# Design review: a minibinder for an actinomycete deazaflavin-dependent oxidoreductase

The target, a nitroreductase family deazaflavin-dependent oxidoreductase from Actinomycetota: MPPDAPQANSPFWWIWERATTVHSAAYKLSNGRVGGKAYGVPVVLVDSVGRKSGKRRTHPLLCDEQGENIVIVASKGGVDKHPAWYHNLKASPETKINWRGENRRVRARETEGAERQRLWDRMAEVYPTYNQYQSRTERQIPVIVLEPAA

The starting minibinder, with 73 residues and four helices: MTEDEMYELVDAVFEDYMSPEMNLMYKALKKKHGGRVPMTEEQLERFLELAEGDDEEDEDALYDFFEFFFGNN

Predicted complex (target, then binder):
């Protein structure tokens, strides 16, 4: 019997699917009262579509609300590579988020230059640990704005 | 990279990238073992190598790796 037979899905698949499903459900049903903050910072649920798999995944991400926009950071704890969701979001920038129980359609836009720096500074103000993450890597950690989509 | 630096990066990956529930399980495991999940240098390097992946298959492998740890510790 091969170790990766279909019925012998790794425990990883179970834990990953169960963990994501439980948090997302609790967040949505409570309108963000459960799981809506981490480390004192607001959390948004961001969907991405796998650029290879086509699978939709929901990512609870720290964020800052700026008017109708929501800002997120692709820090991955300071690892030298961007998170998978960043690449998926760049490939399919129009997606759905859930903000405190409200589903919204958004378009992801990667920021550059002065705009990126201003938003980074704000994110590092609310969550100073981002500066530690940036210190671990030569890559400039992306700052993404989720704008309302029509 | 020193062993302490590797653990700091592993902690950050759980804090900032892995699911909230997985991070809770990781924290519980750290508490069970006195503040640090006991990993060999090879295991730390393997986790971080997987974390350097940038697609969903690498992400899935990272979760598989940790789940193996969780089941054995």
């Amino acid at each position: 019997m091969p170790p990766d037979a279909p019925q012998a899905n790794s425990p990883f698949w179970w834990i990953w699917e169960r963990a994501t499903t439980v948090h997302s459900a609790a967040y949505k049903l409570s309108n963000g009262r459960v799981g809506g903050k981490a480390y004192g910072v607001p959390v948004v649920l961001v969907d991405s579509v796998g650029r290879k798999s086509g699978k939709r995944r929901t990512h609870p991400l720290l964020c800052d609300e700026q008017g109708e926009n929501i800002v997120i950071v692709a820090s991955k704890g300071g690892v030298d590579k961007h998170p998978a969701w960043y690449h998926n979001l760049k490939a399919s920038p129009e997606t759905k988020i859930n903000w405190r129980g409200e589903n919204r359609r958004v378009r992801a836009r990667e920021t550059e230059g002065a705009e990126r720096q201003r938003l980074w500074d704000r994110m590092a103000e609310v969550y100073p640990t981002y500066n530690q993450y940036q210190s671990r890597t030569e890559r400039q950690i992306p700052v993404i704005v989720l704008e309302p989509a029509a | 990279m020193t062993e302490d630096e590797m653990y700091e990066l592993v902690d950050a990956v759980f804090e900032d990238y892995m699911s909230p529930e997985m991070n809770l399980m990781y924290k519980a495991l750290k508490k069970k073992h006195g503040g640090r999940v006991p990993m060999t240098e090879e295991q730390l390097e393997r986790f971080l190598e997987l974390a350097e992946g940038d697609d969903e298959e690498d992400e899935d492998a990272l979760y598989d790796f940790f789940e193996f740890f969780f089941g054995n510790n």

## The site

Binder helix 1 lies against the target loop from S75 to V79 and the nearby tyrosines Y39, Y127 and Y133. An acidic stretch running from binder helix 3 through a short loop into helix 4 faces a basic patch of target R51, K52 and R57. Binder helices 2 and 4 also meet a helical segment of the target, F12 to H23, which is rich in aromatic side chains.

All structures and shifts in binding described here come from computation, with no experimental measurement. Each design is compared with the template, the best sequence up to that point. Residues belong to the binder unless marked as the target's.

## Helix 4, from the basic patch to the aromatic segment

N23→G + D60→F reduces predicted binding. In helix 2, N23 hydrogen-bonds to target Y39, and glycine keeps no lasting contact. In helix 4, phenylalanine packs against target W13 and R57 but gives up the salt bridge between D60 and that arginine. D16 also stops packing against target K76. The new packing apparently fails to repay these losses, though the cost cannot be assigned to either substitution.

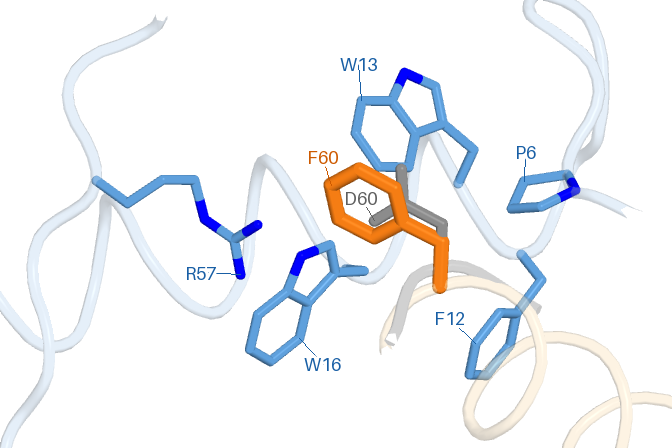
D60→F near target W13, W16 and R57, with the old side chain in gray, the new one in orange and target residues in blue. In every panel, a dashed line is a polar contact in that particular model; the description keeps to bonds found in a majority of the models.

With E59→Q + E67→D, the design ranks lower than the starting template. Neutral Q59 only grazes target R57, H59 and A84, where glutamate forms a salt bridge with the arginine. D67 keeps the contacts with target F12 and adds hydrogen bonds to target S10 and the W13 backbone. The lost charge pair may outweigh these gains, but neither substitution is tested alone.

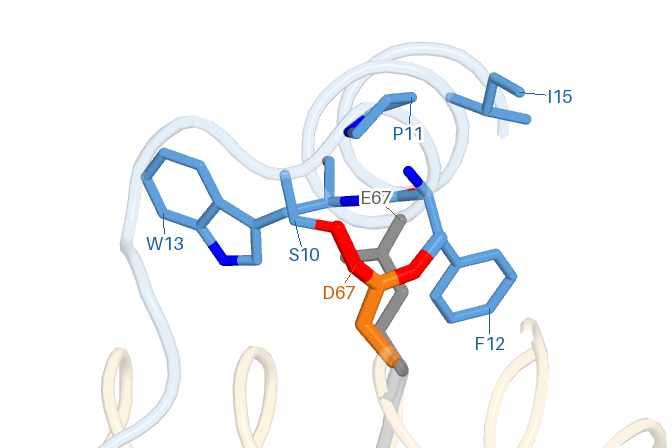
E67→D beside target S10, F12 and W13.

Y63→T makes the design less likely to bind, by the model. The tyrosine in helix 4 rests against target W16, while the smaller threonine makes no consistent contact. M25 picks up packing against target F12, which in this template seems too little to replace the contact between aromatic side chains.

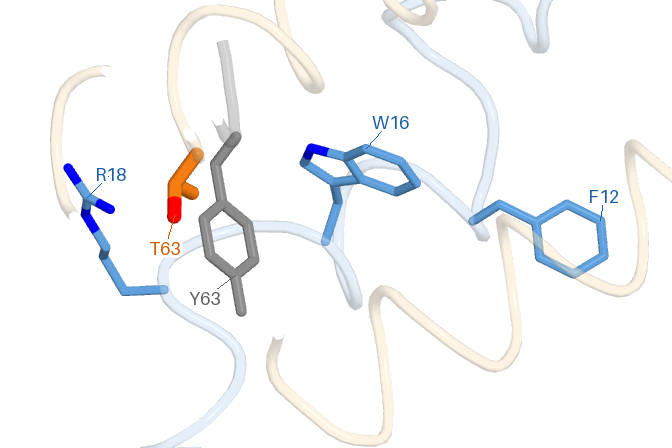
Y63→T with target F12, W16 and R18.

For E67→K, predicted affinity increases, and this design becomes the template. Glutamate contacts target F12 through packing and a hydrogen bond to its backbone. Lysine lies against target W13 instead, and E21 gains packing with target T20. A lysine's long hydrocarbon stem and positive tip both suit a tryptophan ring, which may explain the benefit.

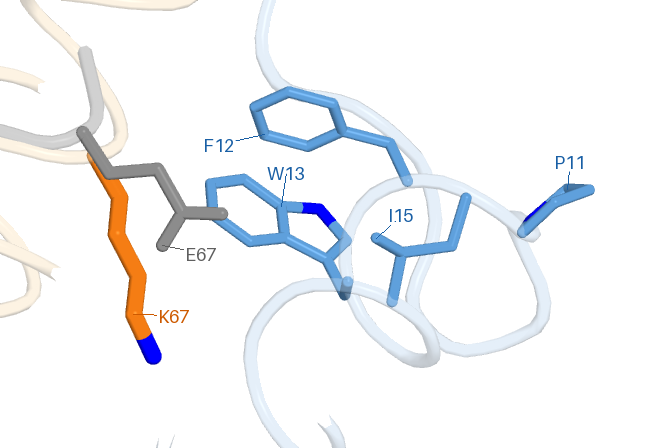
E67→K next to target F12, W13 and I15.

## The target's loops and the basic patch

Y17→R + F66→E ranks far lower, and the binder can no longer be placed reliably on the target. In the template, Y17 of helix 1 packs against target K76 and P83, while F66 of helix 4 has no regular target partner. Arginine may be repelled by the lysine, and glutamate could disturb the binder's own packing, but both ideas remain conjecture.

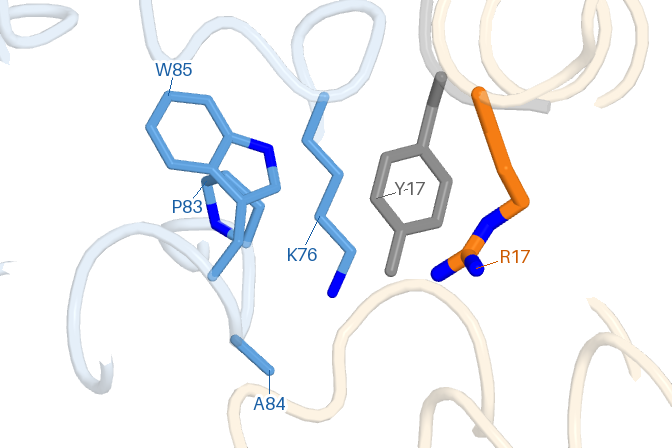
Y17→R with target K76, P83, A84 and W85.

Predicted binding is sharply reduced by E52→M + K67→A. In helix 3, E52 touches target V79 and sits close to the like charge of target D80; methionine packs against both, which looks harmless. Alanine at 67, however, only brushes target F12, W13 and W16, and the binder shifts position. Losing the lysine's packing is a plausible cause, although the methionine cannot be cleared.

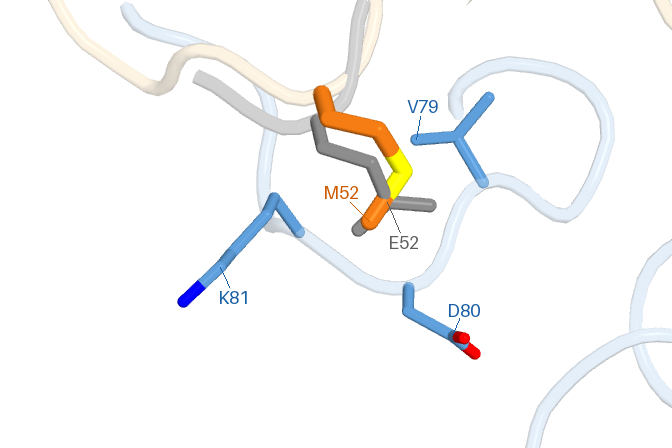
E52→M facing target V79, D80 and K81.

D55→M alone causes a large decrease in predicted affinity. D55 sits in the loop between helices 3 and 4 and forms a salt bridge with target K52. With methionine there, no dependable bound arrangement emerges. This suggests that the loop's negative charge helps locate the whole binder on the basic patch.

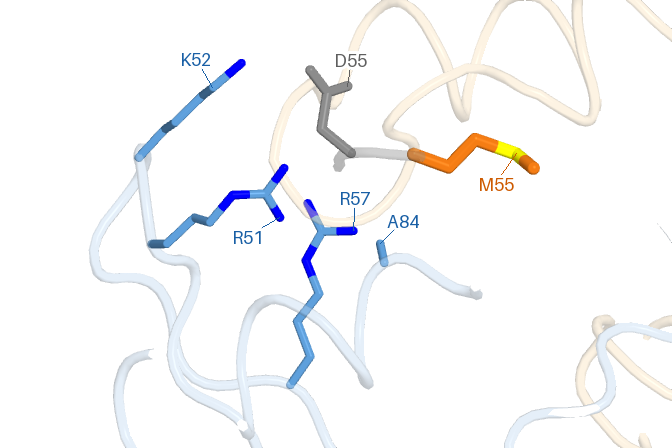
D55→M laid onto the template's pose, near target R51, K52 and R57.

The design carrying E52→A + D60→V ranks lower. Alanine removes the acid near target D80 but also most of the contact with target V79. Valine hardly reaches target R57 and cannot form its salt bridge, and E56 loses a hydrogen bond to target N88. Both designs that replace D60 thus fare worse, which hints that its charge matters, though each has a second substitution.

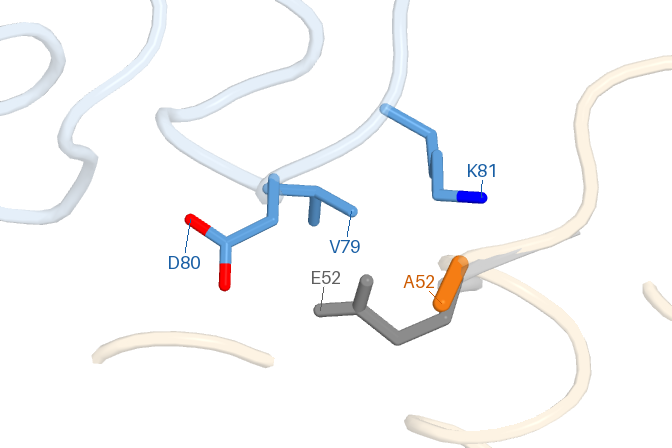
E52→A alongside target V79, D80 and K81.

With Y17→R + E59→D, the binder is much less likely to bind, by the model, and its placement is uncertain. The substitutions remove the ring that lies against target K76 and P83 and shorten an acid paired with target R57. Y17→R has now accompanied a steep drop with different partners, making it the likelier cause without isolating it.

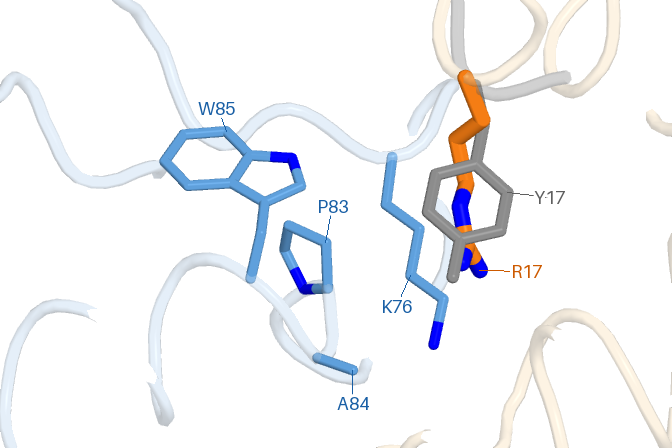
Y17→R, from the pairing with E59→D, near target K76, P83 and W85.

## Helices 2 and 4 across the site

E21→M + E56→D improves predicted binding, and both substitutions enter the template. In helix 2, methionine keeps the packing against target A19 and H23 while giving up contact with target T20 and a hydrogen bond to the H23 backbone. At the start of helix 4, aspartate retains the salt bridge to target R57 and the hydrogen bond to target N88, losing the one to target S53.

Elsewhere, F14, S19 and P20 gain packing against target W16, P60 and A38, respectively. The benefit may come from this closer overall fit, and neither substitution can claim it alone.

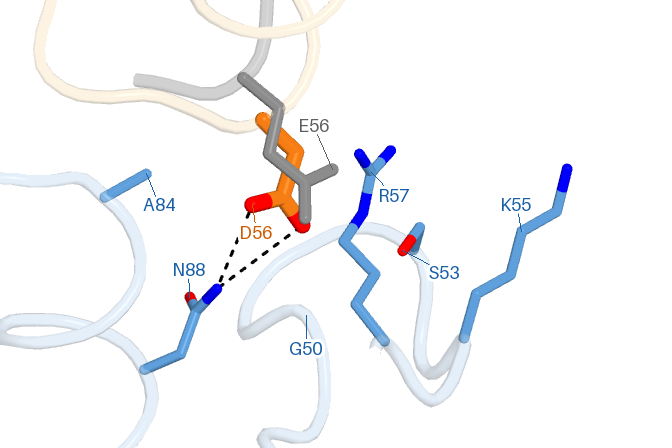
E56→D among target S53, R57 and N88.

Y63→T + F69→M ranks higher and becomes the next template. Both tyrosine and threonine at 63 now hydrogen-bond to target W16 through the binder backbone, and neither residue at 69, further along helix 4, contacts the target steadily. The contacts do not explain the gain. They do suggest why Y63→T is tolerated here after its earlier cost: in this template the tyrosine has no packing against target W16 to lose.

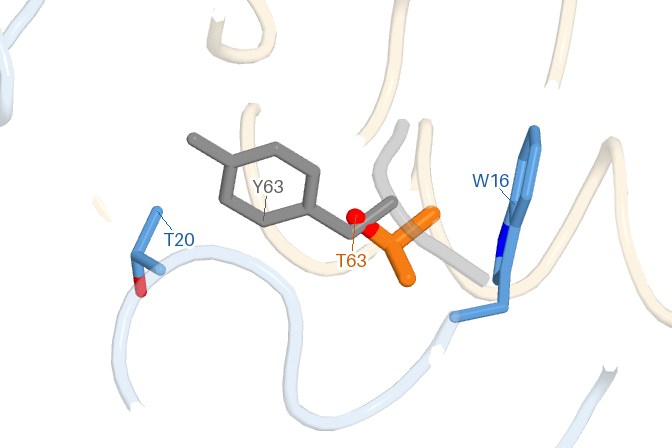
Y63→T beside target W16 and T20.

K67→F leaves predicted binding essentially unchanged, so lysine stays. In the current template, K67 packs against target W13 and E17 and forms a salt bridge with the latter. Phenylalanine keeps that packing and reaches target A8, while L29 gains contact with target W16. The added packing may be offset by the missing salt bridge and by D64 now lying near the like charge of target E17.

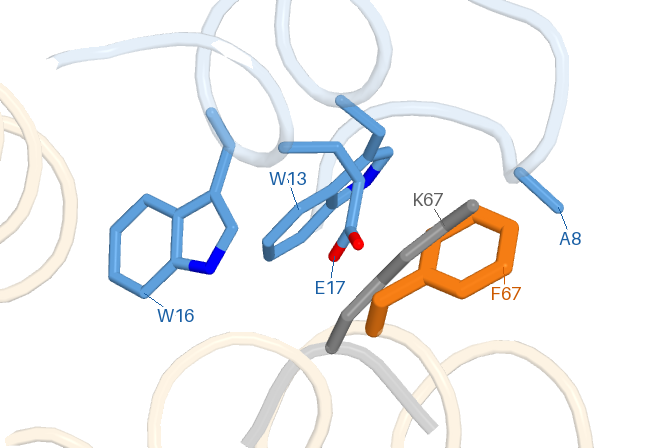
K67→F with target A8, W13, W16 and E17.

L29→F + K67→Y ranks about level with the template and is not carried forward. In helix 2, residue 29 keeps target P6 and exchanges target F12 for A5 and W13. Tyrosine at 67 lies against target W13 and E17 without a salt bridge, and D64 again approaches that glutamate. The result fits the idea that several large side chains can serve at 67.

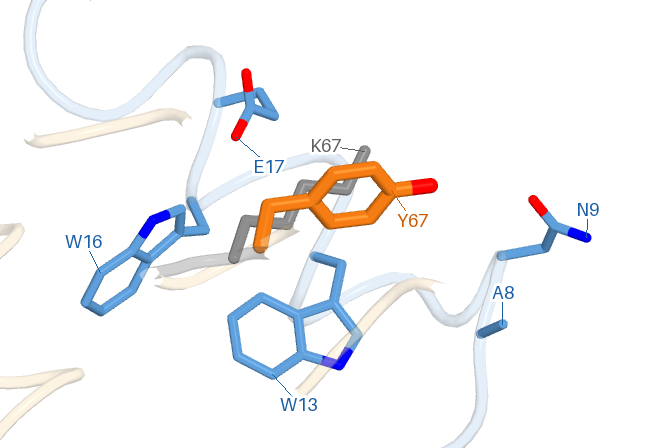
K67→Y near target W13, W16 and E17.

## The turn between helices 3 and 4

With D54→F, predicted affinity decreases steeply. The loop aspartate engages target R51 through a salt bridge and a backbone hydrogen bond, and it packs against target H87. Phenylalanine only skims these residues. Its neighbours lose contacts too, including the G53 hydrogen bond to target K76 and the D55 salt bridge to target R51, so a bulky neutral ring appears to unsettle the whole turn.

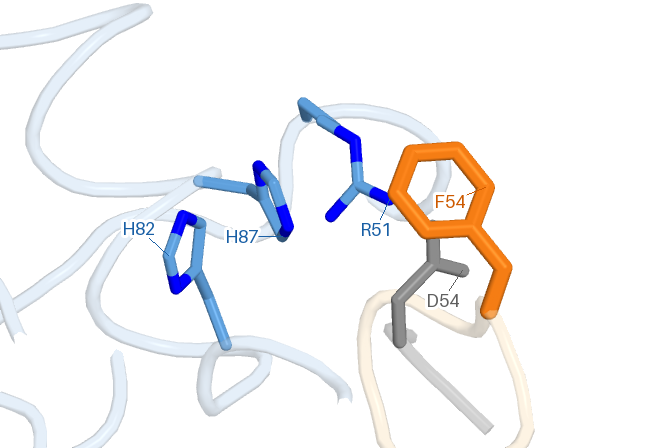
D54→F by target R51, H82 and H87.

A51→G greatly reduces predicted binding. This helix 3 position keeps its backbone hydrogen bond to target K76, yet D55 loses its salt bridges to target R51 and K52. New hydrogen bonds from S19 and D56 evidently do not compensate. Glycine is flexible and a poor helix former, so it may loosen the structure that presents the acidic loop.

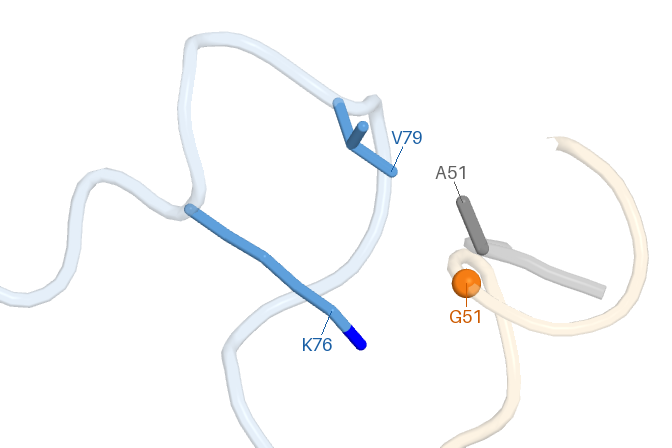
A51→G close to target K76 and V79.

After D56→L, the design is less likely to bind, by the model. Leucine packs against target G50 and R51 but forfeits the salt bridge to target R57 and the hydrogen bond to target N88. D55 also loses target R51, although D58 gains a salt bridge to target K76. Since both glutamate and aspartate make the polar contacts that leucine lacks, position 56 probably needs a carboxylate.

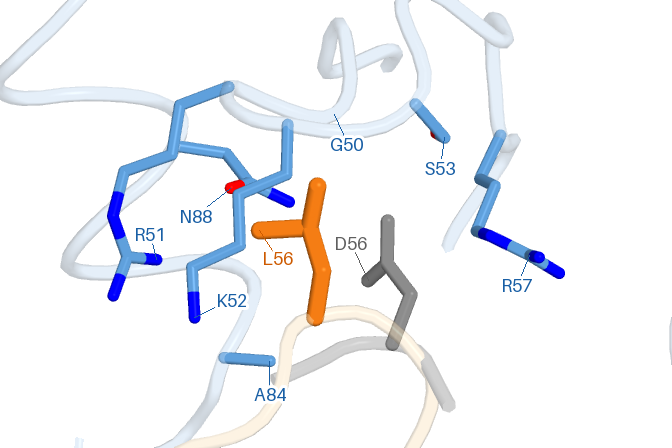
D56→L among target G50, R51, R57 and N88.

## The whole interface

The best design combines E21→M + E56→D + Y63→T + E67→K + F69→M. It ranks far higher than the start, and its interface is predicted with confidence.

Its sequence: MTEDEMYELVDAVFEDYMSPMMNLMYKALKKKHGGRVPMTEEQLERFLELAEGDDDEDEDALTDFFKFMFGNN

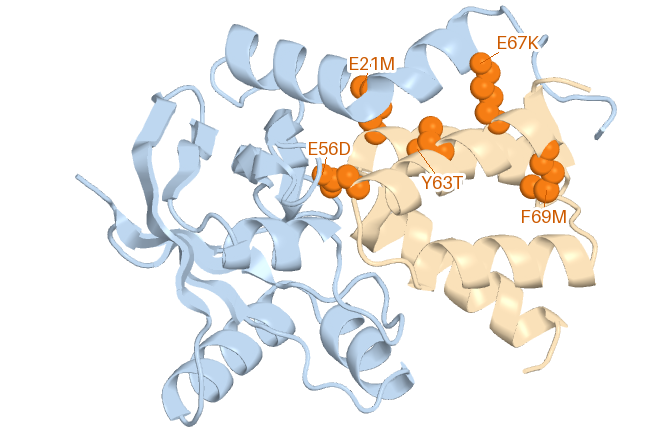
The final complex, with the target in pale blue, the binder in pale orange and side chains that differ from the start as orange spheres.

The predictions most clearly favor an acidic turn facing target R51, K52 and R57. They support aspartate at 54 and 55, an acid at 56 and, less certainly, one at 60, with alanine preferred over glycine at 51. Every design with a hydrophobic replacement for one of these acids ranks lower.

In helix 1, the modelled interface rests on hydrogen bonds from E15 to target Y127 and Y133 and from D16 to target S75, K76 and G77, though neither position is varied. At 17, the predictions favor tyrosine against target K76 and P83 and cast doubt on arginine.

Along the target's aromatic segment, the best model places nonpolar and aromatic side chains, including F14, M21, M22, M25, Y26, L29, F66 and F70, while the preference at 63 appears to depend on context. At 67, the predictions favor a large side chain against target W13, whether lysine or an aromatic. Glutamate is best avoided there, and aspartate and alanine, seen only in paired substitutions, deserve caution.